User: The target is creatinine amidohydrolase from Actinomycetes: MTGRNFGQLTALETSRLTPESILCLPIGSFEQHGPHLPLHTDAVIAEQFSARIVERYGDDFDLWQLPTLPYGLSLEHSWSAGTISLTTNTLSTLLRAVVAAYTRSVPARNLLIVNGHGGNRGILEAVLYELRRDCGVNACVLHPSSLSTAKIQTSLPEIHAGMRETSVMLALSPADVHIDRIPESFTEADLRRESIRDYILDRGVTWPWTSRDAEISSLGIMGSDPRGATSEIGEAIIESALNYCPPVLERLLKQEEFRST

The starting binder is a nanobody, numbered sequentially rather than by an antibody scheme: EVQLQESGGGLVQAGGSLRLSCAASGSTISNRFLGWYRQAPGKQREVVAVILRSGYTIYVDSVKGRFTISRDNAKNTVYLQMNSLKPEDTAVYYCNVFIRRGGARSEWGKGTLVTVSS

Here is the predicted structure of the unmutated complex.
């Protein structure tokens, strides 16, 4: 029997979905991740974490994994070759179009967006209100790294391609991780914790930062030394986030039906 | 129409153990999605442990290895065994059944207080 991967269904098999079904939409980005992680890192994280949610909880919550959206908002990395960023307008239009098409095609009205990329947070938060208003869906955005409460020893805040994200990739897609491509001369000693906190972490002011800034980034890496990453750390982060999924899924299904206005 | 009643809370010293019970009536809990949640003073209610319909058990990081969720279908009761208790475990503990069919909803007990003194 075809599993809970929506893209593997034949057209007739879509009759398995009901209004109470949850569509899981993974969204990543396509951007530099230092010398050791592939351009599609965020898409892999979103896709593979969504797949683990569906594997563990699919029968209890009637979850269906949608095809991954592999491009996001990556303007903070646009200085780097290989980074392919959408604009805010294009991403917003794409999300609304895709969700509207699903609501015309299948009866499911619950949407779990699984976000693999920090740069998408602002636009995804804003678009949720429009998706509810215009498509009539009960929706939320899940950020796997933020949902996790795993305690990880790090020397710097973990923003991009550091030890935390590299560990997650070692757990999810180890063949994509190339630690030996990090130069021996790499050091996090030049990065400034205070600059990362002031410019990136929300302290009441939002700045349009760039991963080219030498105060916050070295070789495109913004966080602790990725050479400390292990698959055990990655599995702990993922497992912690998975264990906090039940109340999210329960709340998503218990939301009062929104009247379109 | 499931009604849930927690019991087994109380005062215990750090490092001690308690066993919470949640008796269900009005419907069976066998093969149900069941859980324990807790609410510390001034905080939001948070998940502690759940049993999936398959019987697979899930624990949040702060209790993993110390707490065990189980059920006894013959007694229509779900349990939470709490070992190596810490002051941070002080909360009102609620049992829960999640019902998807007929409109998604949760049925909650009234809660039982656990106080862990240092």

How does it sit?

Reply: It lies across two helical stretches of the target, around Arg56 to Phe61 and Ser240 to Lys254. The binder's CDR2 mainly meets the first, CDR3 reaches the end of the second, and Phe33 of CDR1 sits between them. Framework residues contribute too, with binder Tyr37 hydrogen-bonding to target Glu250. All structures and binding effects here come from computation, not measurement.

User: How would binding shift if the binder took on I58M?

Reply: It is predicted to weaken sharply. Ile58, in CDR2, rests against the target's Arg56, Tyr57 and Asn243. With methionine, the binder has no reliable modelled placement, so there are no new contacts to inspect. The longer, more flexible side chain may fit this spot poorly.

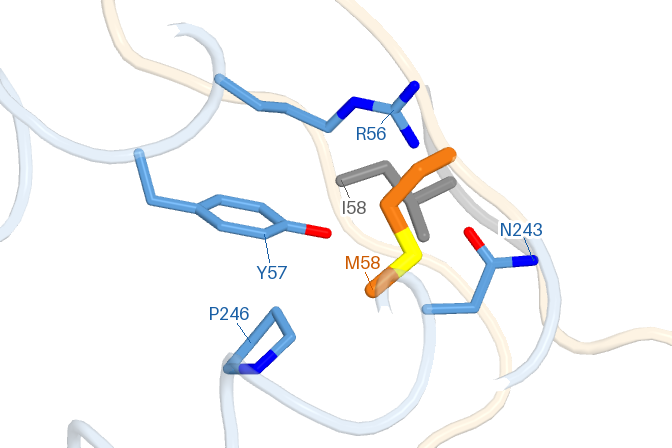
I58M beside target Arg56, Tyr57 and Asn243, with the old side chain gray, the new one orange and target residues blue. Only one of the repeated predictions is pictured each time, with dashes for its possible hydrogen bonds; the description keeps to bonds found in a majority of the models.

User: Is A104E an upgrade over the parent sequence?

Reply: No, it's a large predicted downgrade. Ala104, in CDR3, touches the target's Leu253 and Lys254, and the mutant finds no convincing binding position. Glutamate could in principle pair with the lysine, but a larger, charged group may be unwelcome beside the leucine.

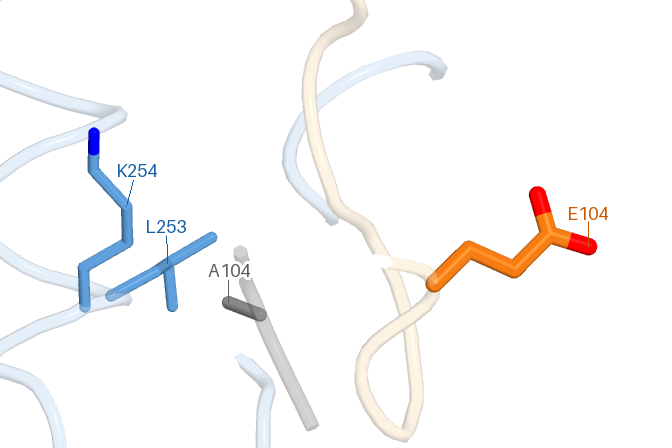
A104E laid onto the parent's pose, with target Leu253 and Lys254.

User: Is R53Y tolerated without loss of affinity?

Reply: No, much of the predicted affinity is lost. Arg53, in CDR2, forms a salt bridge with target Asp60 and hydrogen-bonds to the backbone of Asp59. The tyrosine design cannot be placed with confidence. A neutral ring is plausibly a poor substitute for a flexible, positive side chain at this acidic patch.

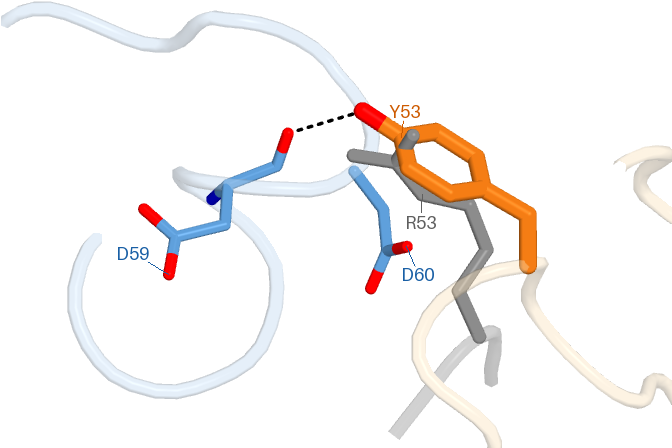
R53Y with target Asp59 and Asp60.

User: What would L52H/G103R/A104F do to binding?

Reply: It would likely weaken greatly. In the parent, CDR2's Leu52 lies against target Tyr57 and Asp60, Gly103 makes no lasting contact, and Ala104 meets Leu253 and Lys254. The modelled binding arrangement becomes uncertain. All three mutations add bulk, but this design cannot assign blame among them.

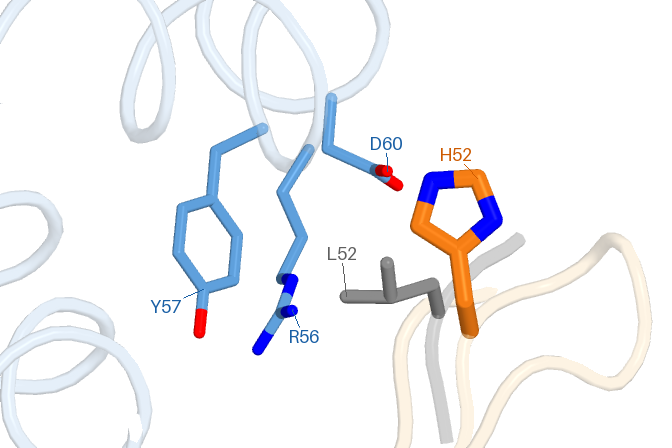
L52H laid onto the parent's pose, with target Arg56, Tyr57 and Asp60.

User: Does F33N improve on the parent sequence?

Reply: No, it's expected to be far worse. Phe33 covers the target's Asp60, Phe61 and Pro246, a largely nonpolar surface spanning both helices. Asparagine leaves the binder without a dependable placement, perhaps because it is too short and polar to cover that surface.

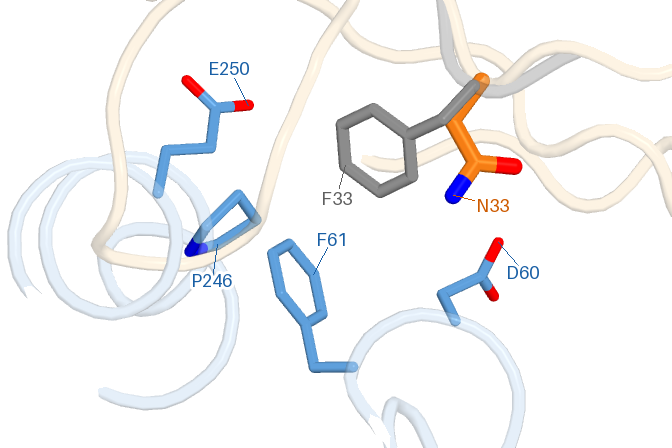
F33N laid onto the parent's pose, with target Asp60, Phe61 and Pro246.

User: Can the binder take S106W and keep its affinity?

Reply: No, predicted affinity falls steeply. Ser106, in CDR3, hydrogen-bonds to target Lys254. Tryptophan removes the hydroxyl and adds a large double ring, and no trustworthy complex emerges. Crowding against the helix is one possible reason.

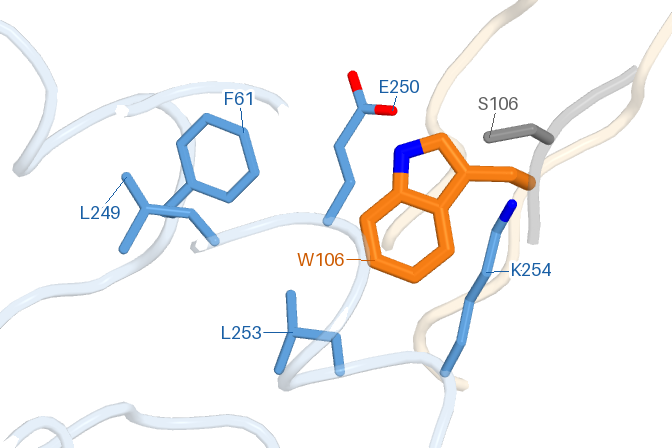
S106W with target Glu250, Leu253 and Lys254.

User: How would binding respond to L52F?

Reply: It would probably weaken a great deal. Leucine's fit against target Tyr57 and Asp60 gives way to an unresolved binding position. Both side chains are hydrophobic, so the rigid ring's size or shape is the likelier problem.

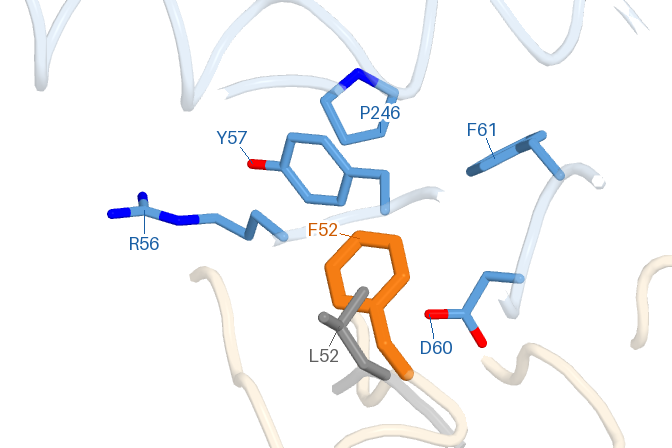
L52F with target Tyr57, Asp60 and Phe61.

User: Is F33M an upgrade?

Reply: Yes, it's a predicted upgrade, and this design becomes the parent sequence. Met33 keeps the contact with target Phe61 and trades Asp60 and Pro246 for Glu250. Elsewhere, binder Phe98 loses touch with Lys254, and binder Arg100 with Leu253, so the contacts alone don't explain the gain. Unlike asparagine, methionine stays nonpolar, and it may adapt to the surface more easily than a ring.

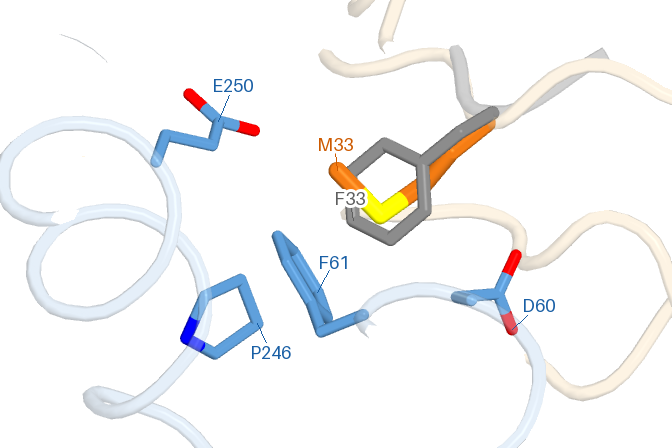
F33M with target Asp60, Phe61, Pro246 and Glu250.

User: Is I58N tolerated?

Reply: Yes, with predicted affinity about unchanged, so the parent sequence stays. Ile58 now touches target Tyr57 and Asn243, while asparagine hydrogen-bonds to Tyr57 and still meets Asn243. Binder Arg100 also swaps its hydrogen bond to the Asp60 backbone for a salt bridge with target Asp62. Given the methionine result, compactness may matter more here than hydrophobicity.

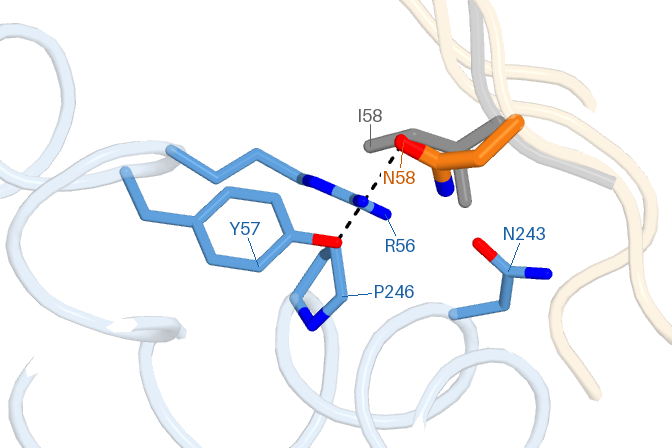
I58N with target Arg56, Tyr57 and Asn243.

User: How would binding shift with V50N?

Reply: It would likely weaken, so the mutation is not kept. Val50, in CDR2, leans on target Pro246, and asparagine does too. Binder Asn96 even gains a hydrogen bond to target Glu250. The contacts show no obvious loss, though holding a polar amide against proline's nonpolar ring may be costly.

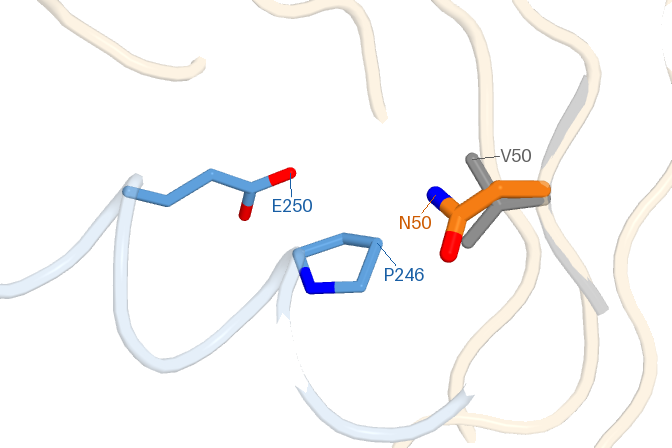
V50N with target Pro246 and Glu250.

User: Is S106V a step up from the parent sequence?

Reply: Yes, it's a step up in predicted binding, and it is carried forward. Serine's hydrogen bond to target Lys254 gives way to valine nestling against Glu250 and Lys254, and the backbone of binder Ala104 gains a hydrogen bond to target Glu20. Valine may suit the hydrocarbon stems of those charged helix residues, without tryptophan's bulk.

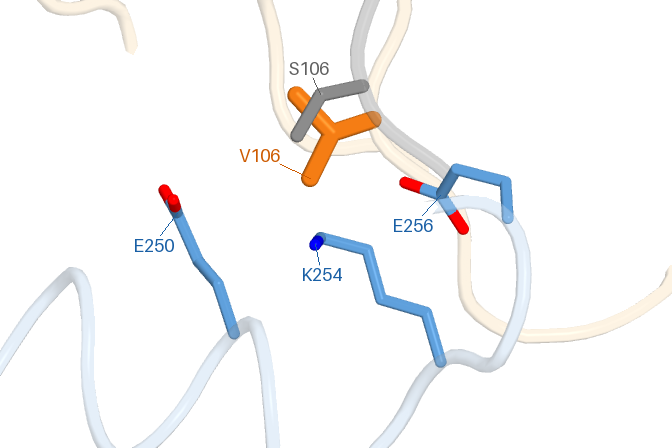
S106V with target Glu250 and Lys254.

User: Does affinity hold up under L52W?

Reply: No, the predicted loss is large. Leu52 still sits against target Tyr57 and Asp60 in the parent, whereas the tryptophan design has no credible docked position. As with phenylalanine, this suggests too little room for a ring.

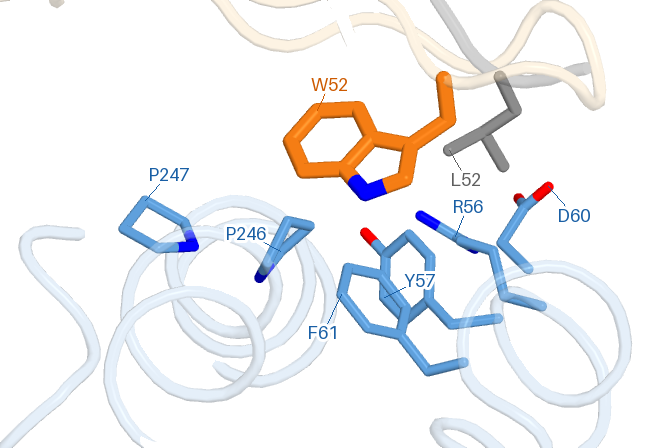
L52W with target Tyr57, Asp60 and Phe61.

User: What happens to binding with F98L?

Reply: It would probably strengthen, and the mutation joins the parent sequence. Phe98, in CDR3, touches the target's Phe61, Glu250 and Leu253, while leucine keeps only Phe61. Binder Ala104 now rests against target Glu20 instead of hydrogen-bonding to it. The reduced contact doesn't explain the gain, though a smaller hydrophobic side chain might let the loop settle more comfortably.

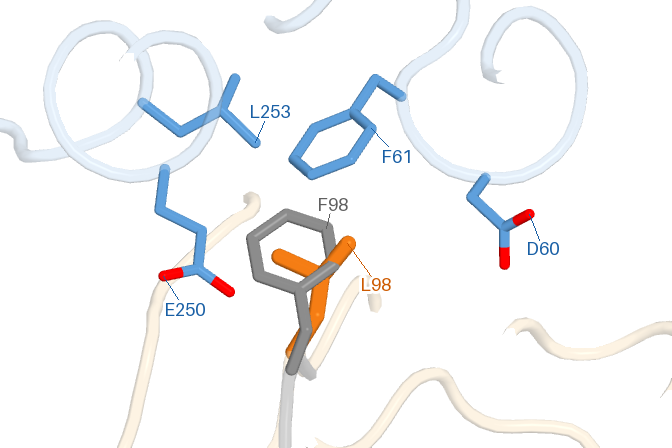
F98L with target Phe61, Glu250 and Leu253.

User: Is R53K/Y56D/I58N an upgrade over the parent sequence?

Reply: Yes, it's a predicted upgrade, and all three CDR2 mutations are kept. Lys53 loses arginine's hydrogen bond to the target's Asp59 backbone, but lies against Asp59 and Asp60 and keeps its own backbone hydrogen bond to Asp60. Binder Tyr56 touches target Arg56, whereas Asp56 has no stable partner. Asn58 keeps isoleucine's contact with Asn243 and hydrogen-bonds to target Arg56 and Tyr57. Binder Met33 also loses contact with Glu250. No single mutation can take the credit, and I58N alone makes little predicted difference in an earlier parent.

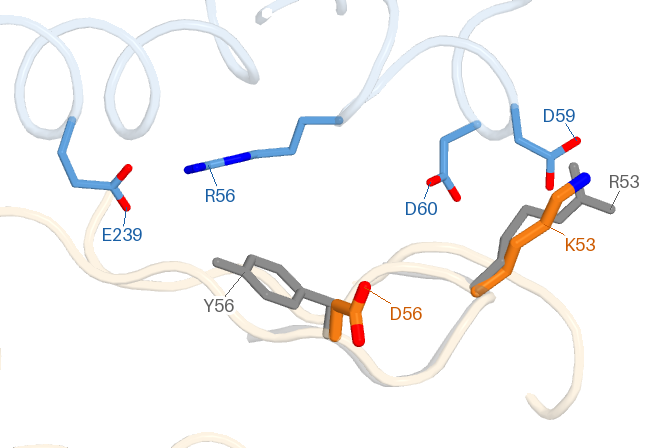
R53K/Y56D with target Arg56, Asp59 and Asp60.

User: Which design is best overall?

Reply: The one carrying F33M/R53K/Y56D/I58N/F98L/S106V, which has a confidently modelled interface and is predicted to bind far better than the start.

Its sequence is: EVQLQESGGGLVQAGGSLRLSCAASGSTISNRMLGWYRQAPGKQREVVAVILKSGDTNYVDSVKGRFTISRDNAKNTVYLQMNSLKPEDTAVYYCNVLIRRGGARVEWGKGTLVTVSS

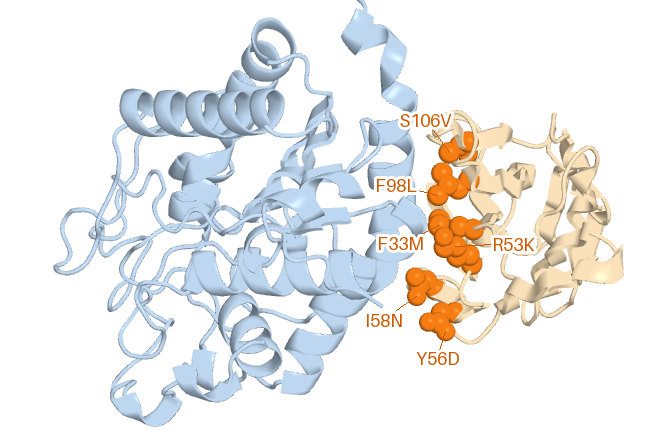
The whole final complex, with the target pale blue, the binder pale orange and side chains that differ from the start as orange spheres.

User: What does this target want from a binder?

Reply: The predictions favor moderately sized nonpolar side chains over the target's Tyr57, Phe61 and Pro246: binder Met33, Val50, Leu52 and Leu98. Along the helix from Glu250 to Lys254, they favor small nonpolar ones, binder Ala104 and Val106.

Polar residues surround this core. Binder position 53 appears to suit lysine or arginine beside target Asp59 and Asp60, and position 58 takes a compact isoleucine or asparagine. In the final model, binder Arg100 pairs with target Asp62, Tyr37 and Asn96 hydrogen-bond to Glu250, and framework Asp61 hydrogen-bonds to Thr149, Ala150 and Ser240. Binder Val47 and Val60 cover target Tyr244. These supporting positions are untested by mutation.

The predictions argue against aromatic rings at binder positions 52, 53 and 106, asparagine at 33 or 50, methionine at 58 and glutamate at 104. Overall, they favor a good fit over added bulk.